The target is a polymerase beta nucleotidyltransferase domain-containing protein from Bacteroidales, possibly just one domain of it. The site centres on a helix rich in acidic residues, together with the neighbouring strands and loops.

Target sequence: MVGNTSTRLGLTSRHQEIIDRIFSQYPHVEEAIVFGSRAKGNHKPGSDIDIAIKGSALTREDICSLAGAFEESLLPFFVDLLAYSSISNPELKAHIDRVGITIYKQ

Starting binder, an antibody Fv: VH: EVQLVESGGGLVQPGRSLRLSCTASGFTFSRAWMDWVRQAPGKGLEWVAEIRISSNIGHTEYAESVKGRFTISRDDSKSIVYLQMNSLRTEDTALYYCTRIDATGRGSPNHNALDVWGKGTTVTVSS VL: DIQMTQSPSSVSASVGDRVTITCRASQSIRDSLNWYQQKPGKAPKLLIYKASNLASGVPSRFSGSGSGTDFTLTISSLQPEDFASYFCQQNHSLRVTFGGGTKVEME

The two are predicted to dock like this:
């Protein structure tokens, strides 16, 4: 984990270790991209972390299981997950592409 | 106690609209995925729509048979899921169930399944 | 959409019988299959998730098996409360689909 990216997102090295461990258990996750207030650097303490997940082989089961894994984790904030390919709003997709910050890549 | 209570069903003419509501209690609604499943009289189960957690972007999926006509939405402040049904057809006649996806595993197995169902609300589309 | 073909559509059986219900997916869904029980006039109830795991409170006479495309629900010794309809549901695709159902009824 690299401190500048984690610090900007309000994440400690321990938080990043947890995130990496969870995503690494799901081989269909190719990339995870933080967006929303944390990516903009204007989040409130305890804000949710919004994560878009890329992977051509991601299934509904994978996304549901990932949500459960993050809810069971020791992270002190909620993780809001979505599959990038499922986003129907093209303006949101373009925004994620432009300002999103990758926190996990295979 | 986890509960889902559907309302808003009734008799409507083809081409008209109807909005179903599902009031949830006993769990953290804002963290749950919510679904509508329908069952025509004497028939099997047909999934209709799903809405995931309310972030700034809300995620919805629809069965092909209802896409473009039905809209699922949620109001987390009231713990309510809605199904707006437009351009109703006779084949939309069914008992409509509200149901929940259990995505959490805290204190119990993570099912990733439709684990809590309401009693349903009946929609009849007839001339 | 993933088609789920369930067979038989109905079965007549007696208390104590072994009942087997099959569900076949039109493409591999790995182990992402759930089974539900529905008694007349009631909402469905989760029985089995991820092909073979019993939901809380489900008796051990129920078992699920299979992966890929072919799945089986077995009731090892049918009890009076097991006369119901049974549905499989795939959890692989973003669009959920159910099998057509199997009605288990008293002979």
């Amino acid at each position: 984990m690299v401190g500048n990216t984690s610090t900007r997102l309000g994440l400690t090295s321990r938080h990043q270790e947890i995130i990496d461990r969870i995503f690494s258990q799901y081989p269909h996750v190719e990339e995870a991209i933080v967006f929303g207030s944390r990516a903009k650097g204007n989040h409130k303490p305890g804000s949710d972390i919004d994560i878009a997940i890329k992977g051509s082989a991601l299934t509904r089961e994978d996304i549901c299981s990932l949500a459960g894994a993050f809810e069971e984790s020791l992270l002190p904030f909620f993780v809001d997950l979505l599959a990038y390919s499922s986003i129907s709003n093209p303006e949101l997709k373009a925004h994620i592409d432009r300002v999103g910050i990758t926190i996990y890549k295979q | 106690e986890v509960q889902l209570v559907e309302s808003g069903g009734g008799l409507v003419q083809p081409g008209r609209s109807l909005r179903l509501s599902c009031t949830a209690s006993g769990f953290t609604f804002s963290r749950a995925w919510m679904d509508w499943v329908r069952q025509a009289p004497g028939k099997g189960l047909e999934w209709v729509a799903e809405i995931r957690i309310s972030s700034n972007i809300g995620h919805t999926e629809y069965a092909e048979s209802v896409k473009g006509r039905f809209t699922i939405s949620r109001d987390d402040s009231k713990s309510i899921v809605y199904l707006q049904m437009n351009s109703l057809r006779t084949e939309d006649t069914a008992l409509y169930y509200c149901t929940r996806i259990d995505a959490t595993g805290r204190g119990s197995p993570n099912h990733n399944a439709l684990d809590v169902w309401g009693k349903g609300t009946t929609v009849t589309v007839s001339s | 959409d993933i088609q789920m073909t369930q067979s038989p559509s109905s079965v007549s059986a007696s208390v104590g019988d072994r009942v087997t219900i099959t569900c076949r997916a039109s493409q591999s869904i790995r182990d992402s299959l759930n089974w539900y029980q529905q008694k007349p006039g009631k909402a469905p109830k989760l029985l089995i998730y991820k092909a073979s795991n019993l939901a809380s409170g489900v008796p051990s006479r129920f078992s699920g098996s299979g992966s890929g495309t072919d799945f089986t629900l077995t009731i090892s010794s049918l009890q009076p409360e097991d006369f119901a309809s049974y549905f499989c549901q795939q959890n692989h695709s973003l669009r959920v689909t159910f099998g057509g159902g199997t009605k288990v009824e008293m002979e």

Nothing here is measured in a laboratory: structures and binding outcomes alike are computed. Numbering is sequential along each chain. Binder residues are marked heavy or light, and unmarked residues belong to the target. Each round modifies the best design so far and is compared with it.

## Round 1

Q: Is there any binding benefit from heavy R52S/H59L with light R30Y?

A: None. The set is a large predicted liability. Removing heavy R52 could relieve repulsion from R60, but heavy H59 rests against S86, and light R30 hydrogen-bonds to H28 and forms a salt bridge with D62. Tyrosine cannot supply that charge. The variant has no reliable modelled position, so its contacts are unknown.

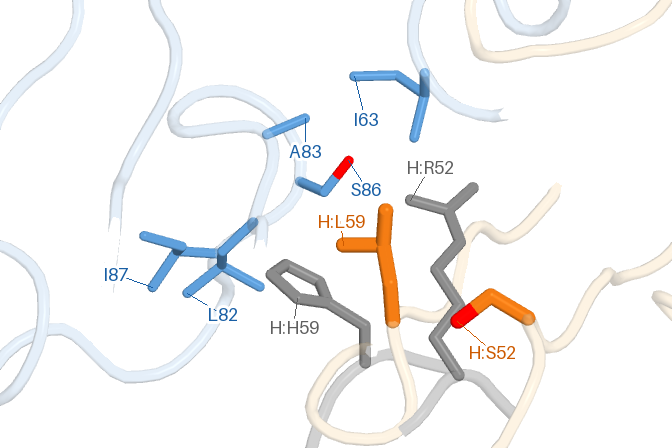
Heavy R52S/H59L near I63, L82 and S86, with old side chains gray, new ones orange and target residues blue. These views use one predicted model apiece and draw its polar contacts as dashes; the text goes by what most predictions agree on, which may be fewer bonds.

## Round 2

Q: Does heavy R52A with light S93Q help or hurt?

A: It hurts predicted binding. Alanine removes the positive charge near R60 but makes no lasting contact, while light 93 only grazes R60 before and after. These contacts do not explain the decline.

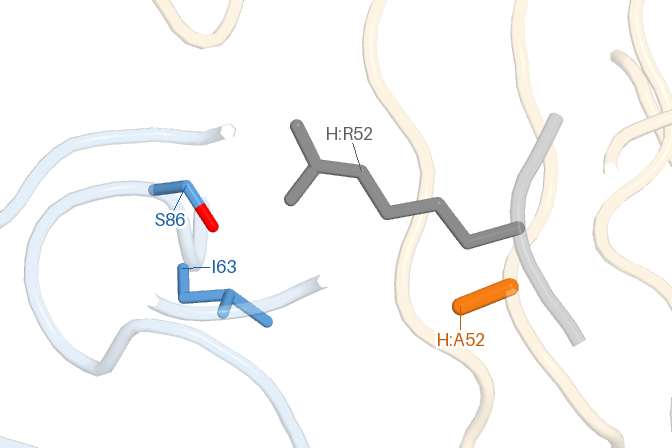
Heavy R52A near I63 and S86.

## Round 3

Q: Does binding get worse or better with heavy G105K/N110R and light R30I?

A: Far worse, the prediction says, with no dependable placement on the target. Heavy G105 and heavy N110 start with only glancing contacts. The clearest suspect is light R30I, since isoleucine cannot pair with the charge of D62.

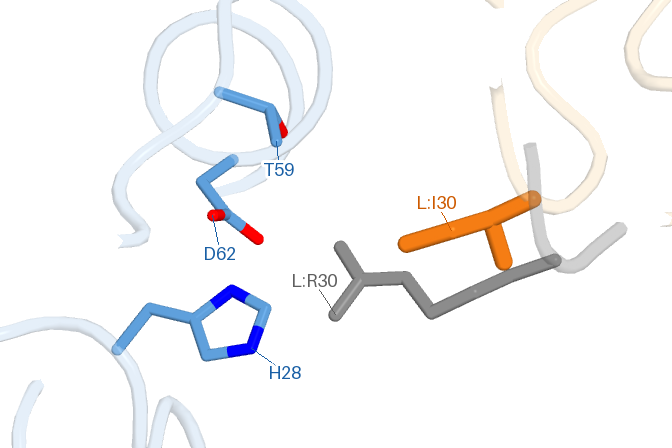
Light R30I near H28, T59 and D62.

## Round 4

Q: If heavy R106Q and light R30H/L94Y are made, does binding suffer?

A: Yes, predicted binding suffers badly, and the binder's position becomes uncertain. Originally, heavy R106 skims E71 and E72, and light L94 lies against R60 and S86. Histidine, shorter than arginine and mostly neutral, probably replaces light R30 poorly, though any of the three could contribute.

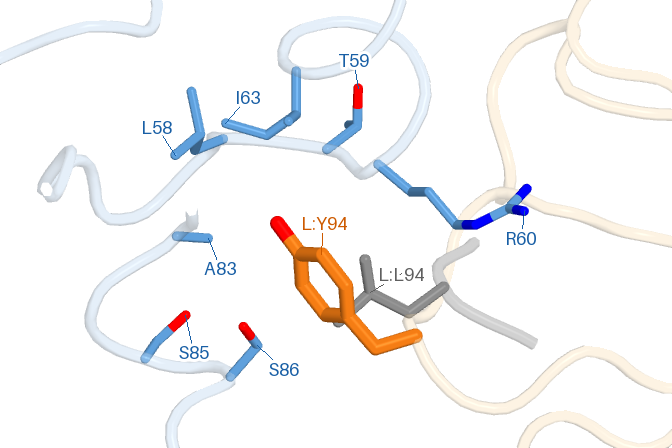
Light L94Y near T59, R60, I63 and S86.

## Round 5

Q: Does heavy W33V/I101Y strengthen binding?

A: No, modelled binding gets much weaker. Heavy W33 covers I63 and C64 with a broad ring that valine cannot match. Tyrosine may also crowd the spot where heavy I101 brushes R60 and C64, but there is no trustworthy complex to confirm this.

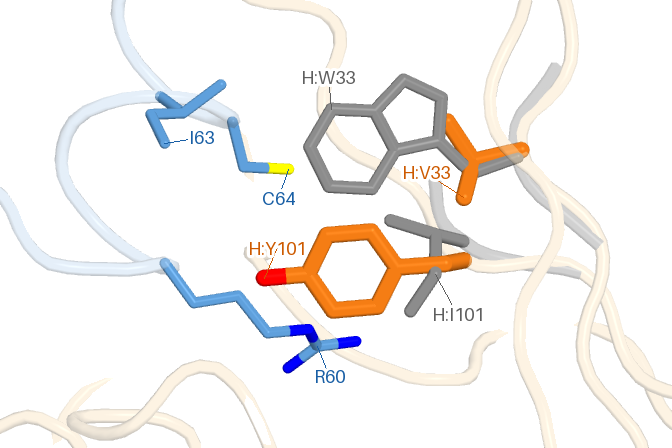
Heavy W33V/I101Y, laid onto the earlier design's pose, near R60, I63 and C64.

## Round 6

Q: Weaker or stronger: the binder with heavy I53R and light N91S?

A: Stronger, as computed. Heavy I53 hardly reaches D80, whereas arginine forms a salt bridge with E71, plausibly suiting this acidic surface. Serine at light 91 still hydrogen-bonds to R60 and E61, as asparagine does. Heavy W33 gains contact with R60, while light L94 loses it. Both substitutions are carried forward.

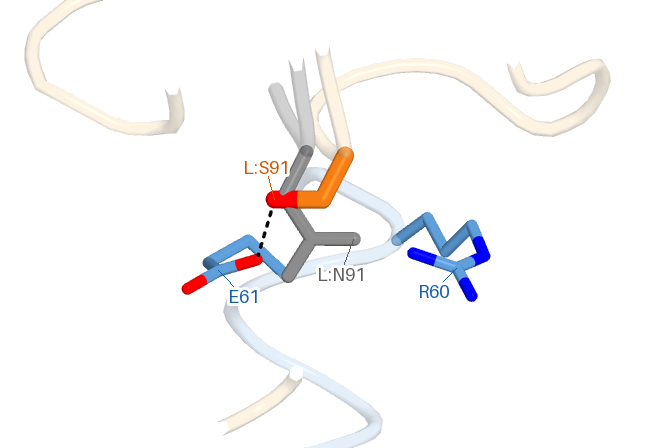
Light N91S beside R60 and E61.

## Round 7

Q: Does binding benefit from heavy N110S with light R30Q/H92N?

A: No, the predicted penalty is large. Light N92 preserves histidine's packing against T59 and backbone bond to R60, and heavy 110 loses only faint contacts. Light Q30, however, gives up the D62 salt bridge and the bond to the A57 backbone, making it the likeliest cause.

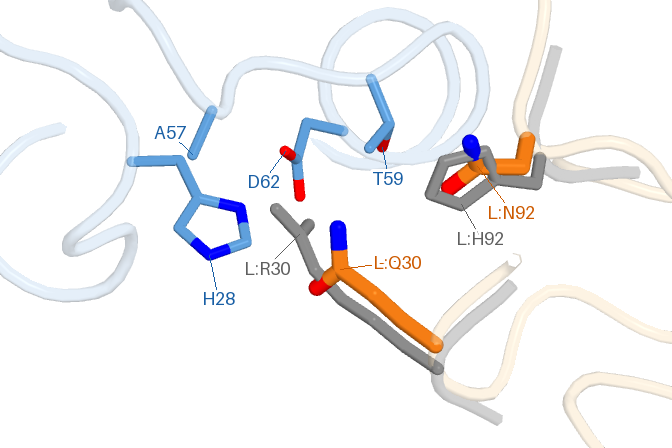
Light R30Q/H92N near H28, A57, T59 and D62.

## Round 8

Q: Does heavy R106G/N110S with light L94F help or hurt?

A: Neither, by prediction, so the set is not kept. Light 94 expands from touching S86 to also meeting T59, R60, I63 and A83. The two heavy positions have little contact either way, but the bridge between heavy R53 and E71 disappears. Gains and losses may cancel.

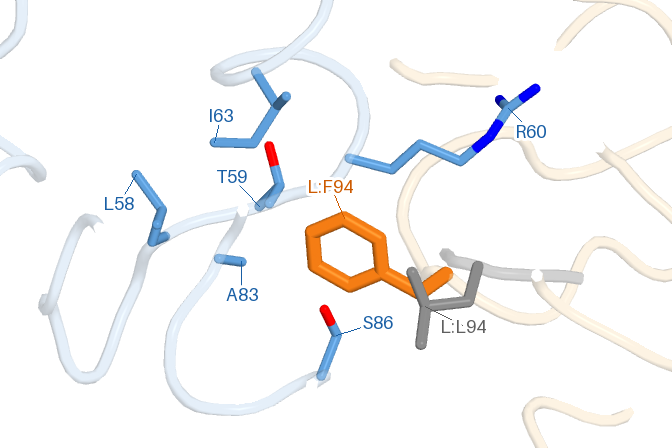
Light L94F among T59, R60, I63, A83 and S86.

## Round 9

Q: Is binding worse or better with heavy G107K and light V96P?

A: It is expected to be far worse, and no convincing complex emerges. Heavy G107 starts without a stable contact, while light V96 leans on R60. Replacing a flexible glycine or introducing a rigid proline could each distort a binding loop.

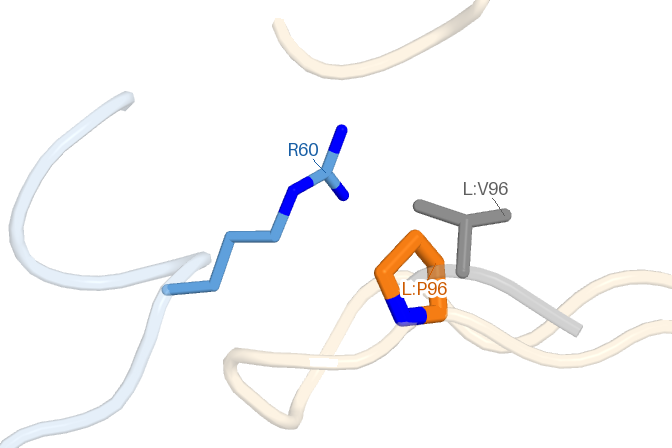
Light V96P beside R60.

## Round 10

Q: If heavy I101V/N112G and light L94F are made, does binding suffer?

A: No, predicted binding actually improves. Light F94 again reaches beyond S86 to T59, R60, I63 and A83. Heavy 112 trades asparagine's contacts with E61, C64 and S65 for backbone hydrogen bonds to R60 and E61, while heavy 101 stays marginal. The aromatic ring probably fills its space better, but round 8 suggests that the accompanying substitutions matter. All three are carried forward.

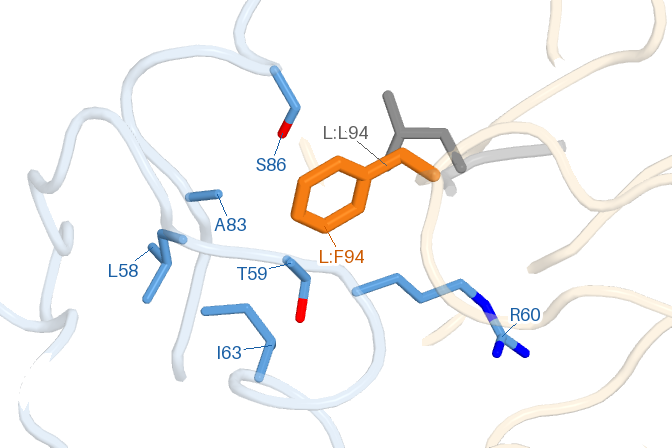
Light L94F with T59, R60, I63, A83 and S86 around it.

## Round 11

Q: Does heavy I57T/H59R with light K50H strengthen binding?

A: Yes, it strengthens modelled binding. Heavy 59 goes from a hydrogen bond with D80 to salt bridges with both D50 and D80, still resting on L82. A long, positive side chain seems well matched to these aspartates. Light H50 turns a faint E61 contact into a hydrogen bond, while heavy T57 loosens the packing against N89 and L92. All three join the best design so far.

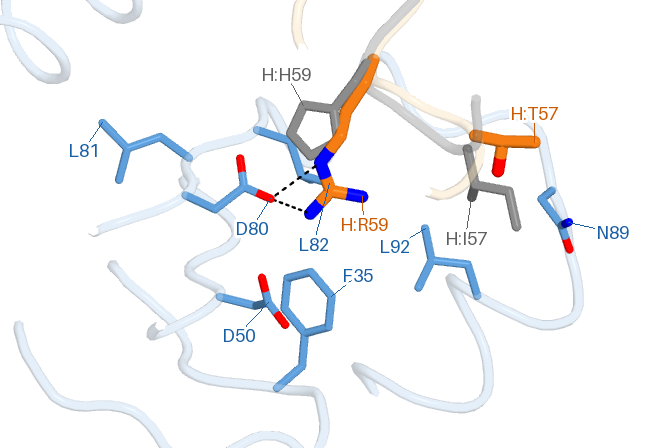
Heavy I57T/H59R near D50, D80, L82, N89 and L92.

## Round 12

Q: Weaker or stronger: the binder with heavy R59H and light R30E/H92Y?

A: Weaker, in the prediction. Heavy H59 touches D80 and L82 but makes neither salt bridge. Light E30 loses the bonds to H28, A57 and D62, while light Y92 keeps histidine's contacts. Losing two arginines that face acids is the probable cost.

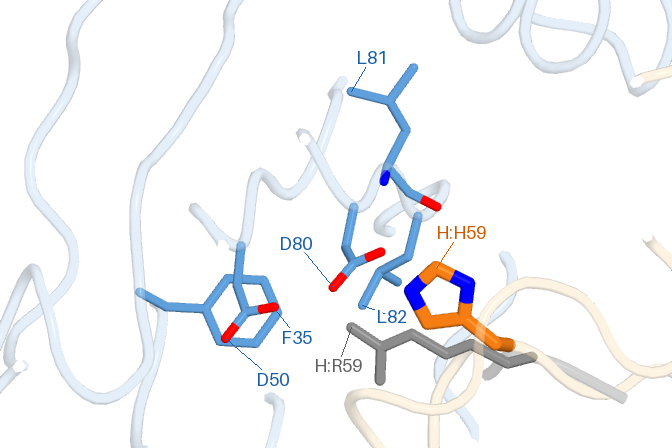
Heavy R59H near D50, D80 and L82.

## Round 13

Q: Is there any binding benefit from heavy W33N/S55R/V101D?

A: None. Computed binding falls sharply, and the binder shifts. Heavy R55 finds a new contact with F78, but heavy N33 abandons I63 and C64, and heavy D101 loses valine's faint touch on R60 and C64. As in round 5, the missing tryptophan is a plausible cause.

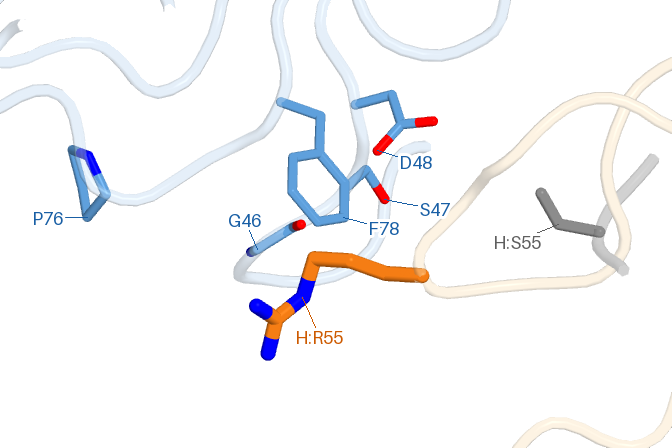
Heavy S55R near D48, P76 and F78, with the old binder laid onto the new pose.

## Round 14

Q: Does heavy T57I/N110Y help or hurt?

A: It is predicted to hurt. Heavy I57 restores packing against N89 and L92, but heavy Y110 loses the backbone hydrogen bond with S65 and finds no replacement. Heavy R106 also leaves E71, suggesting that the bulky tyrosine unsettles their shared loop.

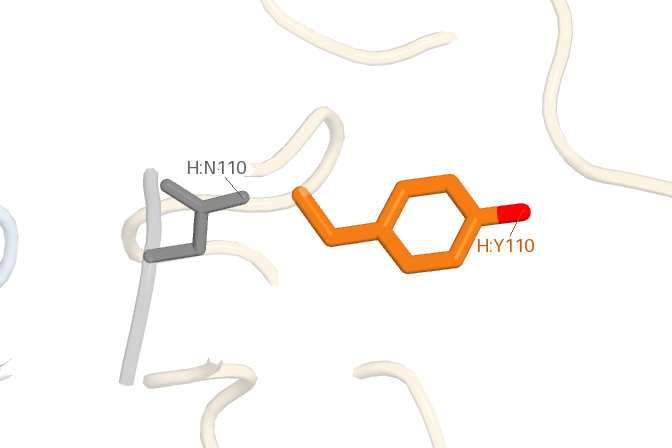
Heavy N110Y, with the old binder laid onto the new pose and no target residue close enough to draw.

## Round 15

Q: Can you tell whether binding gets worse or better with heavy G58K/H111Y?

A: Worse, according to the prediction. Heavy Y111 merely rests against E61, where histidine makes a hydrogen bond. Heavy K58 loses glycine's slight contact with L82 and S86, and heavy R53 no longer bridges to D80. The lost polar contacts may explain the drop.

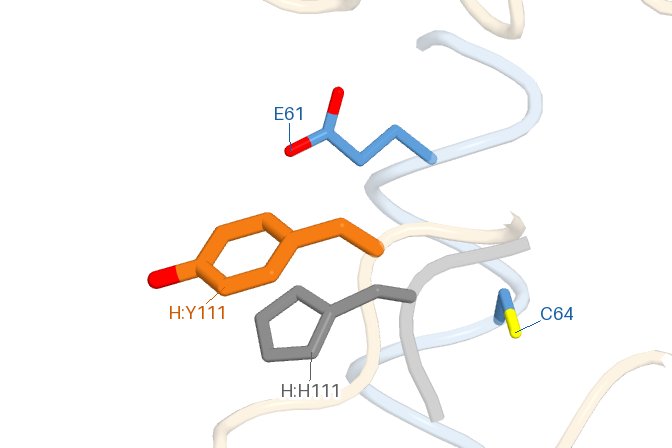
Heavy H111Y near E61 and C64.

## Round 16

Q: If heavy R53I and light S91N are made, does binding suffer?

A: Yes, modelled binding suffers. Heavy R53 by now bridges D48 and D80, whereas isoleucine retains only the F78 contact. Light N91 keeps the backbone bond to E61 and adds packing against R60, so the lost charge is the likelier cause. This reversal agrees with round 6, though the two substitutions are never separated.

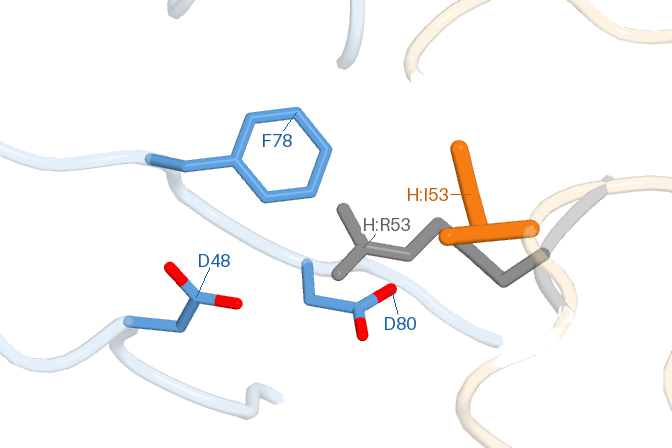
Heavy R53I near D48, F78 and D80.

## What the target wants

The overall best design comes from round 11. It carries heavy I53R/I57T/H59R/I101V/N112G and light K50H/N91S/L94F, and is predicted to bind far better than the start, with a confidently modelled interface.

Final sequence: VH: EVQLVESGGGLVQPGRSLRLSCTASGFTFSRAWMDWVRQAPGKGLEWVAEIRRSSNTGRTEYAESVKGRFTISRDDSKSIVYLQMNSLRTEDTALYYCTRVDATGRGSPNHGALDVWGKGTTVTVSS VL: DIQMTQSPSSVSASVGDRVTITCRASQSIRDSLNWYQQKPGKAPKLLIYHASNLASGVPSRFSGSGSGTDFTLTISSLQPEDFASYFCQQSHSFRVTFGGGTKVEME

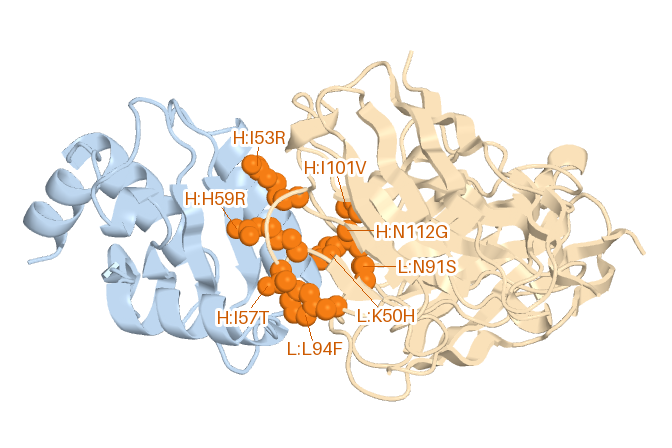
The whole final complex, with the target pale blue, the binder pale orange and side chains that differ from the start as orange spheres.

Because substitutions always come in groups, each position's role is an inference. The predictions favor arginines that reach specific acids: heavy R53 at D48 and D80, heavy R59 at D50 and D80, and light R30 at D62. Heavy R31 pairs with E71 and heavy E50 with R60, though neither is varied.

They also favor aromatic packing around I63, supplied by heavy W33 and light F94. Around R60 and E61, they prefer small residues at heavy 112 and light 91, with hydrogen-bonding histidines at heavy 111 and light 50.

They argue against replacing light R30, shrinking heavy W33, putting proline at light 96, or placing tyrosine at heavy 110 or 111. Extra positive charge without an acidic partner within reach shows no predicted benefit.